# Side-chain swaps in an antibody Fv against a DUF7336 domain-containing protein

The target is a DUF7336 domain-containing protein, or possibly one domain of it.

Target sequence: MQKVYFLYHVLYEDTDDEVAKIIGIYSSYKNAELAMERTKNKPGFIDFPDGFQILEDVLNRDSWVEGFVTYTYPID

Starting Fv, with heavy (H:) and light (L:) chains each numbered sequentially: VH: EVQLEESGPELVKPGASVKISCKASGYTFTDYYYNWLRQKPGQGLEWIGWVDEEQSNYNEKFKDKATLTADTSSSIVYMHLSSLTSDDNAVYFCTRGLGGKGLDYWGEGTLLTVSS VL: DILMTQTPLSLPVSLGDQASISCRSSQSLLYVNGEYSLEWYLQKPGQSPTLLIYKASDRASGVPDRFSGSGSGTDFTLKISRVEAEDLGVYYCFQNSNFLGTFGAGTKLEVK

This is the structural model for those sequences.
């Protein structure tokens, strides 16, 4: 399986205001690290240094095997 | 199998230059950075710099002493040391690494002796 | 340049003791991805160094769990819960912030 590496910049993680940007998709962890280094001092990134993340994924693999599920809560 | 094979010991005269090699095998060469370090007899480790297929960066102390290059076609990294003196007597290590994951494989070291 | 100060420079122990080695940096080692650029290496006599800990606290593959790293900001510690003979040698901390490396001076772990 071929691995790919996503570089994200995430603000307000785990809140209702969470915002994430994909900076790029890279063929190796090294290339994602180099992209992070190139990006860290640019406008909009420099003030939020803790937001960078490198996430590994697998090319040509389906990620979702179930769709959305509707839940209802009791109404009396 | 991951291996980093350094060239053999060097005996050189003061003022000469030397080129030390480090051949990588068992993995994709371009997935890593390559670092060079030195260790003088009885002393600690000093970081010289790193190199990959496109760029390099140096400890300021070594920027006029060392030149690091990489040859992706042969999977070899090189360190060229110039204007050698007895202060350059040391073992020189090559290693591979990633910034977030450390220097996980090391060569066995290359002994450099600069004799009068 | 980021300076790395290791203490102690020599650490005599009895086998089975706990050992603790300190490393302090002249600047924070927190990187832009929220991780610390701090590593620990062991060099046994006559051998190349080996990686023990990266990201301040993550053990490298094959490293026994008696080794633990901790710390944040500028102050980091390597602990060995029970020293074995194979643990003797020189320990180095290393920082690689912005891809510019600096080693500490080393701590020699030896039998007293």
């Amino acid at each position: 399986m071929q691995k790919v590496y996503f570089l994200y910049h995430v603000l307000y993680e785990d809140t209702d205001d969470e915002v994430a940007k994909i900076i790029g998709i890279y063929s190796s962890y090294k290339n994602a690290e180099l992209a992070m280094e190139r990006t860290k001092n640019k406008p909009g990134f420099i003030d939020f240094p803790d937001g960078f993340q490198i996430l590994e994924d697998v090319l040509n693999r389906d990620s979702w095997v179930e769709g959305f599920v509707t839940y209802t809560y009791p109404i009396d | 199998e991951v291996q980093l094979e350094e060239s053999g010991p060097e005996l050189v005269k003061p003022g000469a230059s030397v080129k030390i090699s480090c051949k990588a095998s068992g993995y994709t060469f371009t997935d890593y950075y390559y670092n060079w370090l030195r260790q003088k007899p009885g002393q600690g480790l000093e970081w010289i710099g790193w190199v990959d297929e496109e760029q390099s960066n140096y400890n300021e102390k070594f920027k006029d002493k060392a030149t690091l290059t990489a040859d992706t076609s042969s999977s070899i990294v090189y360190m060229h040391l110039s204007s050698l003196t007895s202060d350059d007597n040391a073992v020189y290590f090559c290693t591979r690494g990633l910034g977030g994951k450390g220097l996980d494989y090391w060569g066995e070291g290359t002994l450099l002796t600069v004799s009068s | 340049d980021i300076l790395m100060t290791q203490t102690p420079l020599s650490l005599p122990v009895s086998l089975g003791d706990q050992a603790s080695i300190s490393c302090r940096s002249s600047q924070s080692l927190l990187y832009v991805n929220g991780e610390y650029s701090l590593e620990w290496y062991l060099q046994k006599p006559g051998q190349s160094p080996t990686l023990l800990i990266y990201k301040a606290s993550d053990r490298a593959s094959g490293v026994p769990d008696r080794f633990s790293g901790s710390g944040s900001g500028t102050d980091f510690t390597l602990k060995i819960s029970r020293v074995e003979a194979e643990d003797l040698g020189v320990y180095y901390c290393f920082q690689n912030s912005n891809f510019l490396g600096t080693f500490g001076a080393g701590t020699k772990l030896e039998v007293k």

All structures and binding outcomes here are computed, not measured, and each swap is judged by the interface of a predicted complex.

## Variant 1: H:G99P

The starting Fv is the template, the best design so far, against which a variant is compared. Its H:Gly99, in CDR-H3, forms a backbone hydrogen bond to Glu33 on a target helix.

With H:G99P, the binder is expected to bind less tightly. The model cannot place it reliably on the target. Proline lacks an amide hydrogen and restricts the backbone, either of which could disturb this loop in its present sequence.

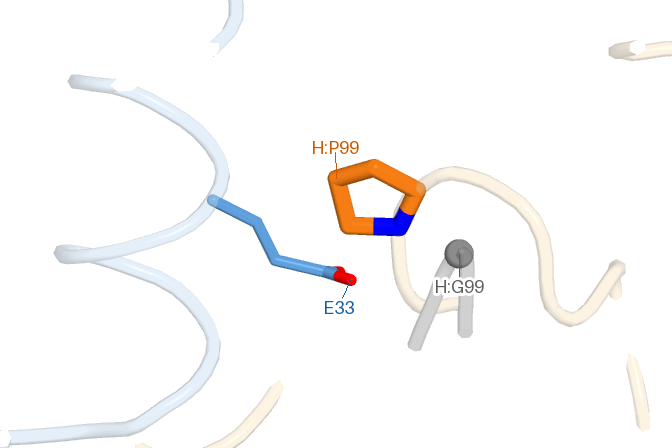
H:G99P near target Glu33, with the old side chain gray, the new one orange and target residues blue. The close-ups each come from a single predicted structure, whose polar contacts are dashed; only those that persist from model to model count as bonds in the text.

## Variant 2: H:Y32A, H:D52H and H:G100M

H:Tyr32 in CDR-H1 grazes target Lys30, H:Asp52 in CDR-H2 forms a salt bridge with that lysine, and the backbone of H:Gly100 hydrogen-bonds to target Glu33.

For this binder, the three swaps are predicted to hinder binding. No dependable binding arrangement emerges. Removing a negative charge beside Lys30 is a plausible cost, but the swaps cannot be judged separately.

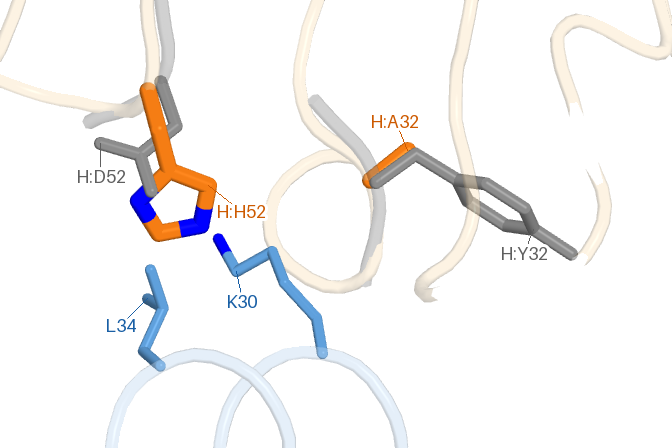
H:D52H and H:Y32A with target Lys30 and Leu34, the variant laid onto the template's pose.

## Variant 3: L:V32F

L:Val32, in CDR-L1, rests against a hydrophobic patch made by the target's helical Met36 and strand residue Phe52.

In the event of L:V32F, predicted affinity will probably stay put. The ring keeps both contacts and reaches target Gln53 and Ile54. Meanwhile H:Tyr33 loses its hydrogen bond to target Glu33 and its contact with Leu34, so gains and losses may cancel. The template keeps valine.

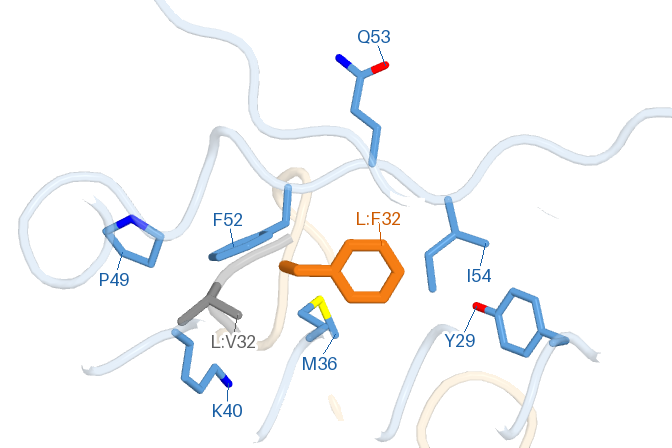
L:V32F among target Tyr29, Met36, Lys40, Pro49, Phe52, Gln53 and Ile54.

## Variant 4: L:Y31K

The neighbouring L:Tyr31 lies against target Met36.

With L:Y31K, the binder is expected to bind less tightly, and its position on the target becomes uncertain. A flexible, charged lysine is probably a poor substitute for a broad ring against methionine, even with target glutamates nearby.

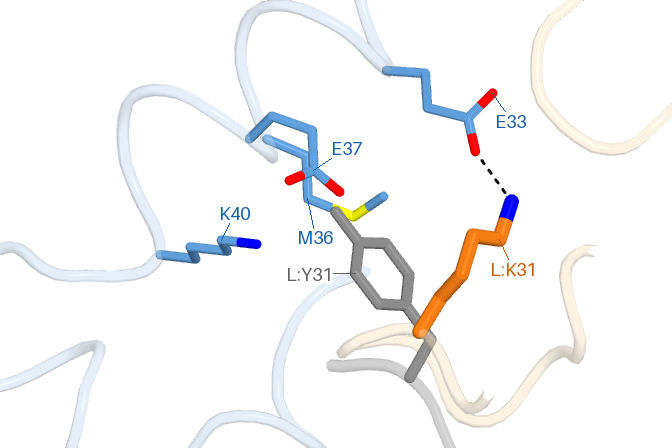
L:Y31K beside target Glu33, Met36, Glu37 and Lys40.

## Variant 5: L:Y31L

The template still has L:Tyr31 against target Met36, and this time the replacement is leucine.

For this binder, L:Y31L is predicted to hinder binding. Again the complex cannot be modelled with confidence. Hydrophobicity alone seems insufficient here, which suggests that tyrosine's flat shape, reach or hydroxyl matters.

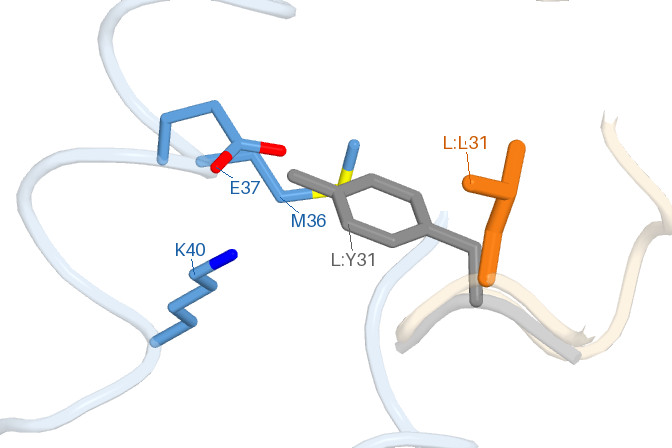
L:Y31L beside target Met36, Glu37 and Lys40.

## Variant 6: H:Y33D

H:Tyr33, in CDR-H1, leans on target Lys30 and Leu34 and hydrogen-bonds to target Glu33.

In the event of H:Y33D, predicted affinity will probably stay about where it is. The aspartate makes no lasting contact with the target, and the Fv adopts a different pose. The tie therefore compares different arrangements and does not show that aspartate can do tyrosine's job. The template is unchanged.

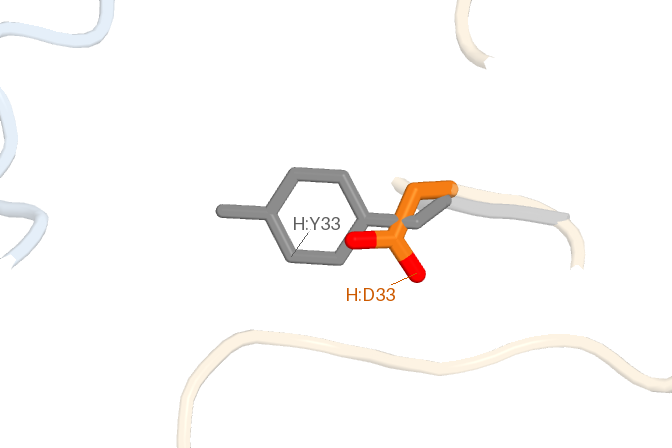
H:Y33D with the template laid onto the new pose, where no target residue is close enough to be drawn.

## Variant 7: L:V32L

L:Val32, which touches target Met36 and Phe52, is lengthened to leucine.

With L:V32L, the binder is expected to bind about as tightly. Leucine retains those contacts and adds target Ile54. Taken with phenylalanine, this suggests that the patch accepts hydrophobic side chains of several sizes without rewarding bulk. Valine stays.

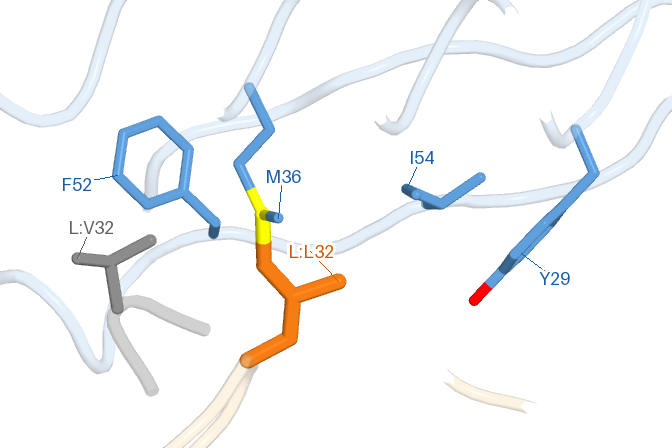
L:V32L with target Tyr29, Met36, Phe52 and Ile54, the template laid onto the new pose.

## Variant 8: H:T30D, H:D31P and L:Y31F

In CDR-H1, H:Thr30 makes a backbone hydrogen bond to target Lys30, and H:Asp31 brushes target Ser28 and Lys30. L:Tyr31 contacts target Met36.

For this binder, the combination is predicted to hinder binding, and the model finds no convincing placement. Proline could distort CDR-H1, or the missing tyrosine hydroxyl could matter. This variant cannot tell us whether phenylalanine alone would be tolerated.

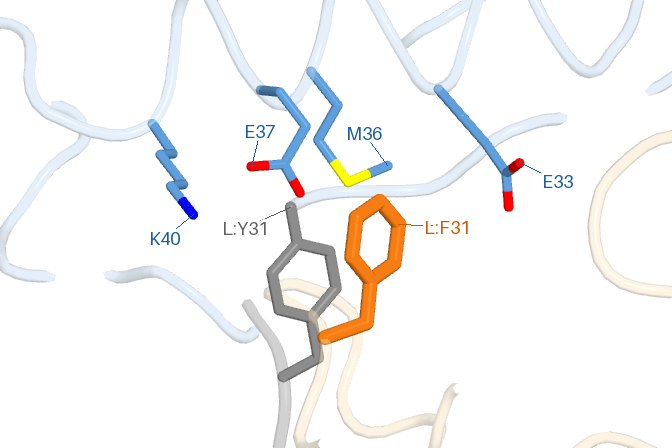
L:Y31F beside target Glu33, Met36, Glu37 and Lys40.

## Variant 9: H:K101F

H:Lys101, in CDR-H3, lies against the ring of Tyr29 on the target helix.

In the event of H:K101F, predicted affinity will probably increase. Phenylalanine touches the same tyrosine, so the difference seems to lie in the quality of the contact. A rigid ring can cover an aromatic partner without the cost of partly burying a charge. This variant becomes the template.

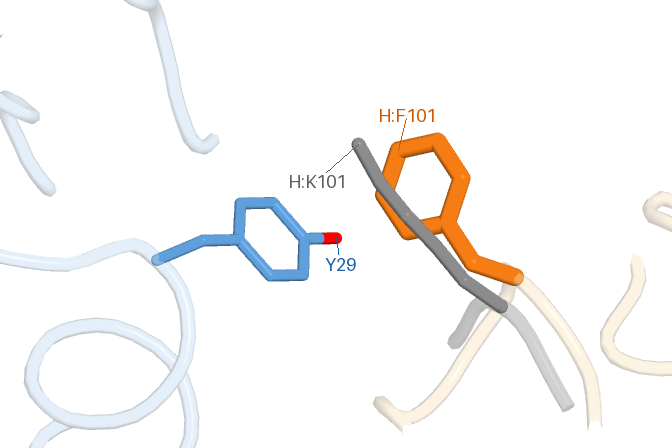
H:K101F against target Tyr29.

## Variant 10: L:G34N

L:Gly34, in CDR-L1, has no persistent contact with the target.

With L:G34N, the binder is expected to bind more tightly. Asparagine only skims target Glu13, Asp50 and Gln53, and such light contacts do not clearly explain the gain. It may help set the shape of the loop. The swap joins H:K101F in the template.

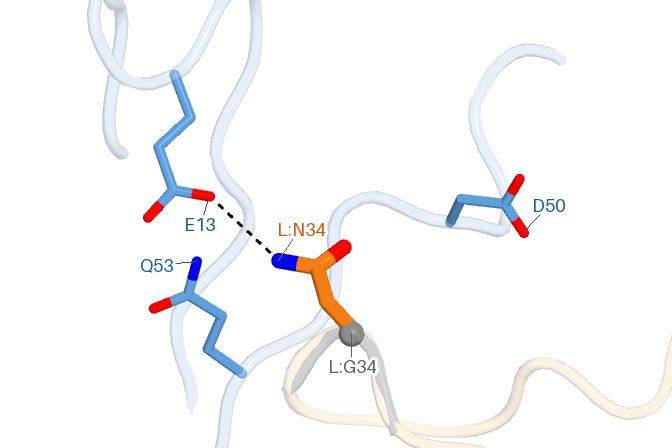
L:G34N near target Glu13, Asp50 and Gln53.

## Variant 11: H:Y33S

In the current template, H:Tyr33 lies across target Lys30, Glu33 and Leu34, hydrogen-bonding to Glu33 and to the backbone of Lys30.

For this binder, H:Y33S is predicted to hinder binding severely. No reliable complex is obtained. Serine retains a hydroxyl but is probably too short to reach the same partners or cover the helix. Aspartate, also small and polar, did not preserve the earlier pose either.

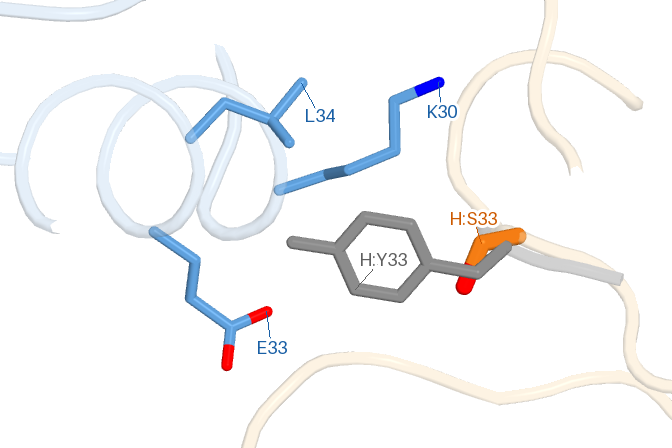
H:Y33S with target Lys30, Glu33 and Leu34, the variant laid onto the template's pose.

## Variant 12: L:Y31K

L:Tyr31 now hydrogen-bonds to target Glu33 and rests on both Glu33 and Met36.

In the event of L:Y31K on this template, predicted affinity will probably fall sharply. The Fv again lacks a well-defined position. Lysine could in principle pair with the glutamate, but charge apparently cannot replace a ring that covers methionine while holding a hydroxyl in place.

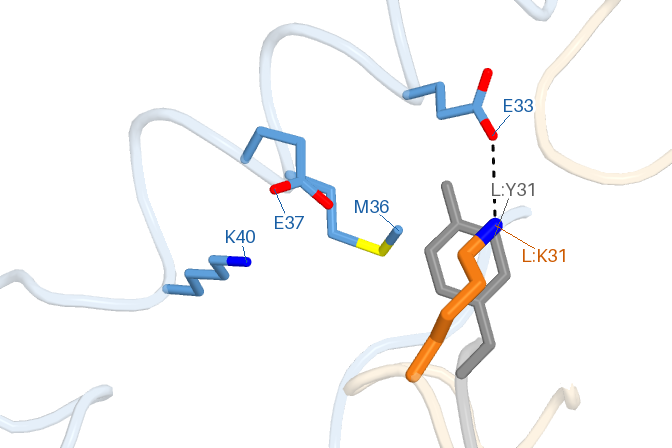
L:Y31K on the updated template, beside target Glu33, Met36, Glu37 and Lys40.

## Variant 13: H:Y33L, H:G99P and H:G100S

H:Tyr33 spans target Lys30, Glu33 and Leu34, with hydrogen bonds to Glu33 and the Lys30 backbone. H:Gly99 makes a backbone hydrogen bond to target Glu33, which H:Gly100 only brushes.

With these three swaps, the binder is expected to bind more tightly, and all enter the template. H:Leu33 keeps contact with Lys30, while H:Pro99 just grazes Glu33. H:Ser100 sits against target Tyr29 and hydrogen-bonds to Glu33 through both backbone and side chain. Elsewhere, H:Trp50 meets target Leu34, and L:Asn33 gains a hydrogen bond to Tyr29.

Serine may take over the bonding to Glu33 that the other positions give up, which could explain why the proline disfavoured in variant 1 is accommodated here. The credit nevertheless belongs to the set.

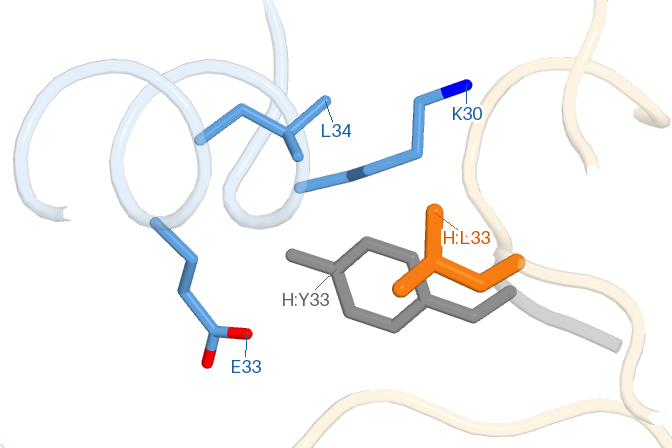
H:Y33L beside target Lys30, Glu33 and Leu34.

## Variant 14: H:S100K

H:Ser100 touches target Tyr29 and holds target Glu33 with backbone and side-chain hydrogen bonds.

For this binder, H:S100K is predicted to hinder binding. Lysine keeps the backbone bond and the Tyr29 contact, but its side chain hydrogen-bonds to Tyr29 instead of Glu33. L:Asn33 loses its own bond to that tyrosine. A short hydroxyl probably fits the glutamate better than a long chain that reaches past it.

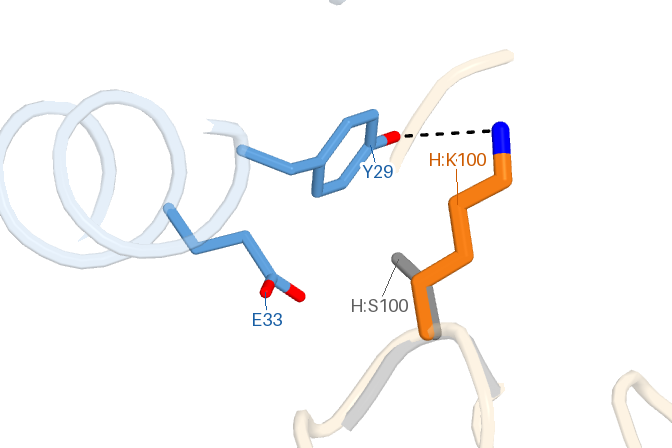
H:S100K with target Tyr29 and Glu33.

## Variant 15: H:Q55L

H:Gln55, in CDR-H2, makes only glancing contact with target Leu34.

In the event of H:Q55L, predicted affinity will probably stay put. The new leucine settles against Leu34, but H:Trp50 loses its contact there. One hydrophobic partner appears simply to replace another, and the template keeps glutamine.

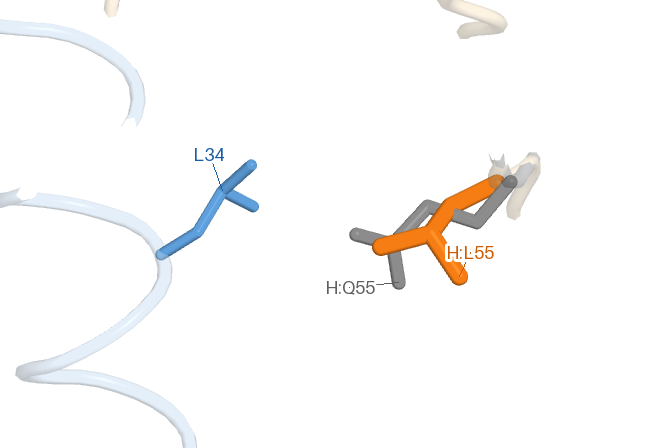
H:Q55L beside target Leu34.

## Variant 16: L:V32N

In this template, L:Val32 nestles against target Met36, Phe52, Gln53 and Ile54.

With L:V32N, the binder is expected to bind less tightly. Asparagine retains only Met36 and Phe52, and L:Asn33 loses its hydrogen bonds to target Tyr29 and the Ile54 backbone. New backbone-mediated bonds, from L:Tyr31 to target Lys40 and from L:Asn33 to target Asp50, apparently do not compensate, nor does closer contact of H:Pro99 with target Glu33. Unlike leucine or phenylalanine, a polar amide probably suits this greasy patch poorly.

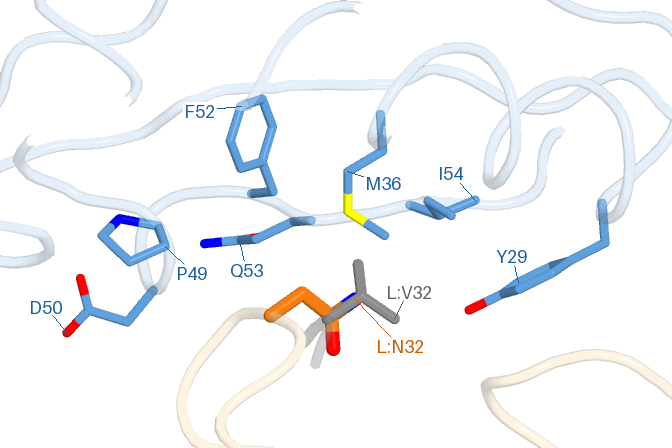
L:V32N among target Tyr29, Met36, Pro49, Asp50, Phe52, Gln53 and Ile54.

## Variant 17: L:L30Q, L:Y31R and L:N33V

L:Leu30 rests on the target loop at Asp50, and L:Tyr31 covers target Glu33 and Met36 while hydrogen-bonding to Glu33. L:Asn33 touches target Gln53 and hydrogen-bonds to Tyr29 and the Ile54 backbone, with a backbone-to-backbone bond to Phe52.

For this binder, the three swaps are predicted to hinder binding greatly. L:Gln30 hardly reaches Asp50, and L:Arg31 forms a salt bridge with Glu33 but leaves Met36. L:Val33 trades the asparagine's contacts for packing and a backbone hydrogen bond with Asp50. The unchanged L:Val32 loses Met36, Gln53 and Ile54. CDR-L1 seems to have lost much of its hold on the strand, though no single swap can be blamed.

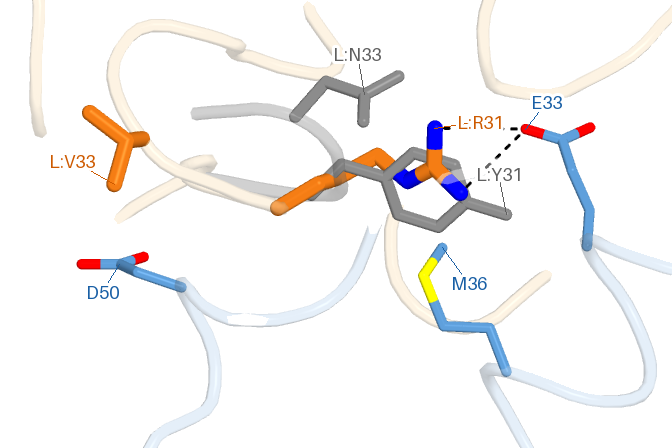
L:N33V and L:Y31R with target Glu33, Met36 and Asp50, the template laid onto the new pose.

## Variant 18: H:E53Q, L:N34Y and L:S97E

H:Glu53, in CDR-H2, forms a salt bridge with target Lys30. L:Asn34 skims target Asp50, and L:Ser97 in CDR-L3 skims target Lys40.

In the event of these swaps, predicted affinity will probably decrease. H:Gln53 offers Lys30 a neutral hydrogen bond, and L:Glu97 finds no stable partner. L:Tyr34 contacts and hydrogen-bonds to target Glu13 and Gln53, L:Asn98 bonds to Lys40, and H:Pro99 draws closer to target Glu33. The lost salt bridge may outweigh these additions, but its effect is not isolated.

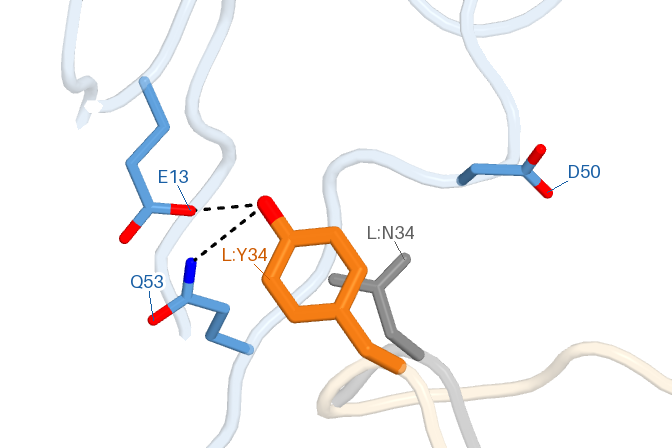
L:N34Y with target Glu13, Asp50 and Gln53.

## The resulting design

The best design is variant 13, carrying H:Y33L, H:G99P, H:G100S, H:K101F and L:G34N. It is predicted to bind far better than the starting Fv, with a confidently modelled interface.

Final sequences: VH: EVQLEESGPELVKPGASVKISCKASGYTFTDYLYNWLRQKPGQGLEWIGWVDEEQSNYNEKFKDKATLTADTSSSIVYMHLSSLTSDDNAVYFCTRGLPSFGLDYWGEGTLLTVSS VL: DILMTQTPLSLPVSLGDQASISCRSSQSLLYVNNEYSLEWYLQKPGQSPTLLIYKASDRASGVPDRFSGSGSGTDFTLKISRVEAEDLGVYYCFQNSNFLGTFGAGTKLEVK

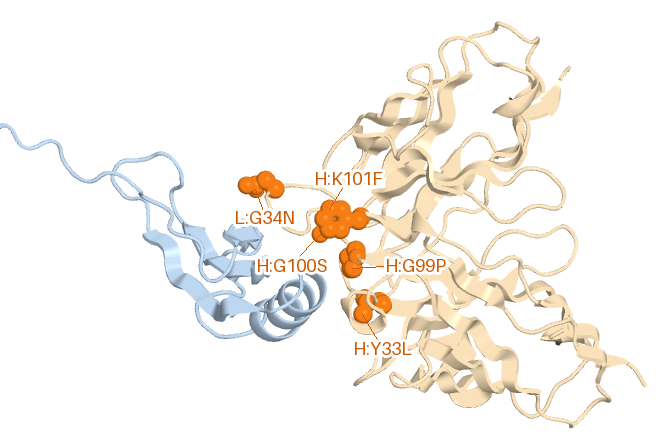
The whole final complex, with the target pale blue, the binder pale orange and side chains that differ from the start as orange spheres.

## What this target wants from a binder

Along the target helix, the predictions favor matching each residue's chemistry. Lys30 takes salt bridges from H:Asp52 and H:Glu53, a backbone hydrogen bond from H:Thr30, and nonpolar cover from H:Leu33 and H:Leu98. Tyr29 suits an aromatic partner, H:Phe101. Glu33 suits the hydroxyls of H:Ser100 and L:Tyr31, whose ring also covers Met36. H:Trp50 and L:Phe99 supply aromatic surface around Leu34.

At the target strand from Phe52 to Ile54, the predictions favor a hydrophobic side chain at L:32, where valine is enough. Beside it, L:Asn33 hydrogen-bonds to the strand backbone and to Tyr29, and asparagine is preferred to glycine at L:34.

The predictions argue against replacing L:Tyr31, placing asparagine at L:32 or serine at H:33, and introducing H:Pro99 alone into the starting loop. Lysine or arginine near Glu33 brings no predicted gain in any variant tried, and both variants that remove an acid facing Lys30 fare worse, though alongside other swaps. An added contact deserves attention only together with what it displaces.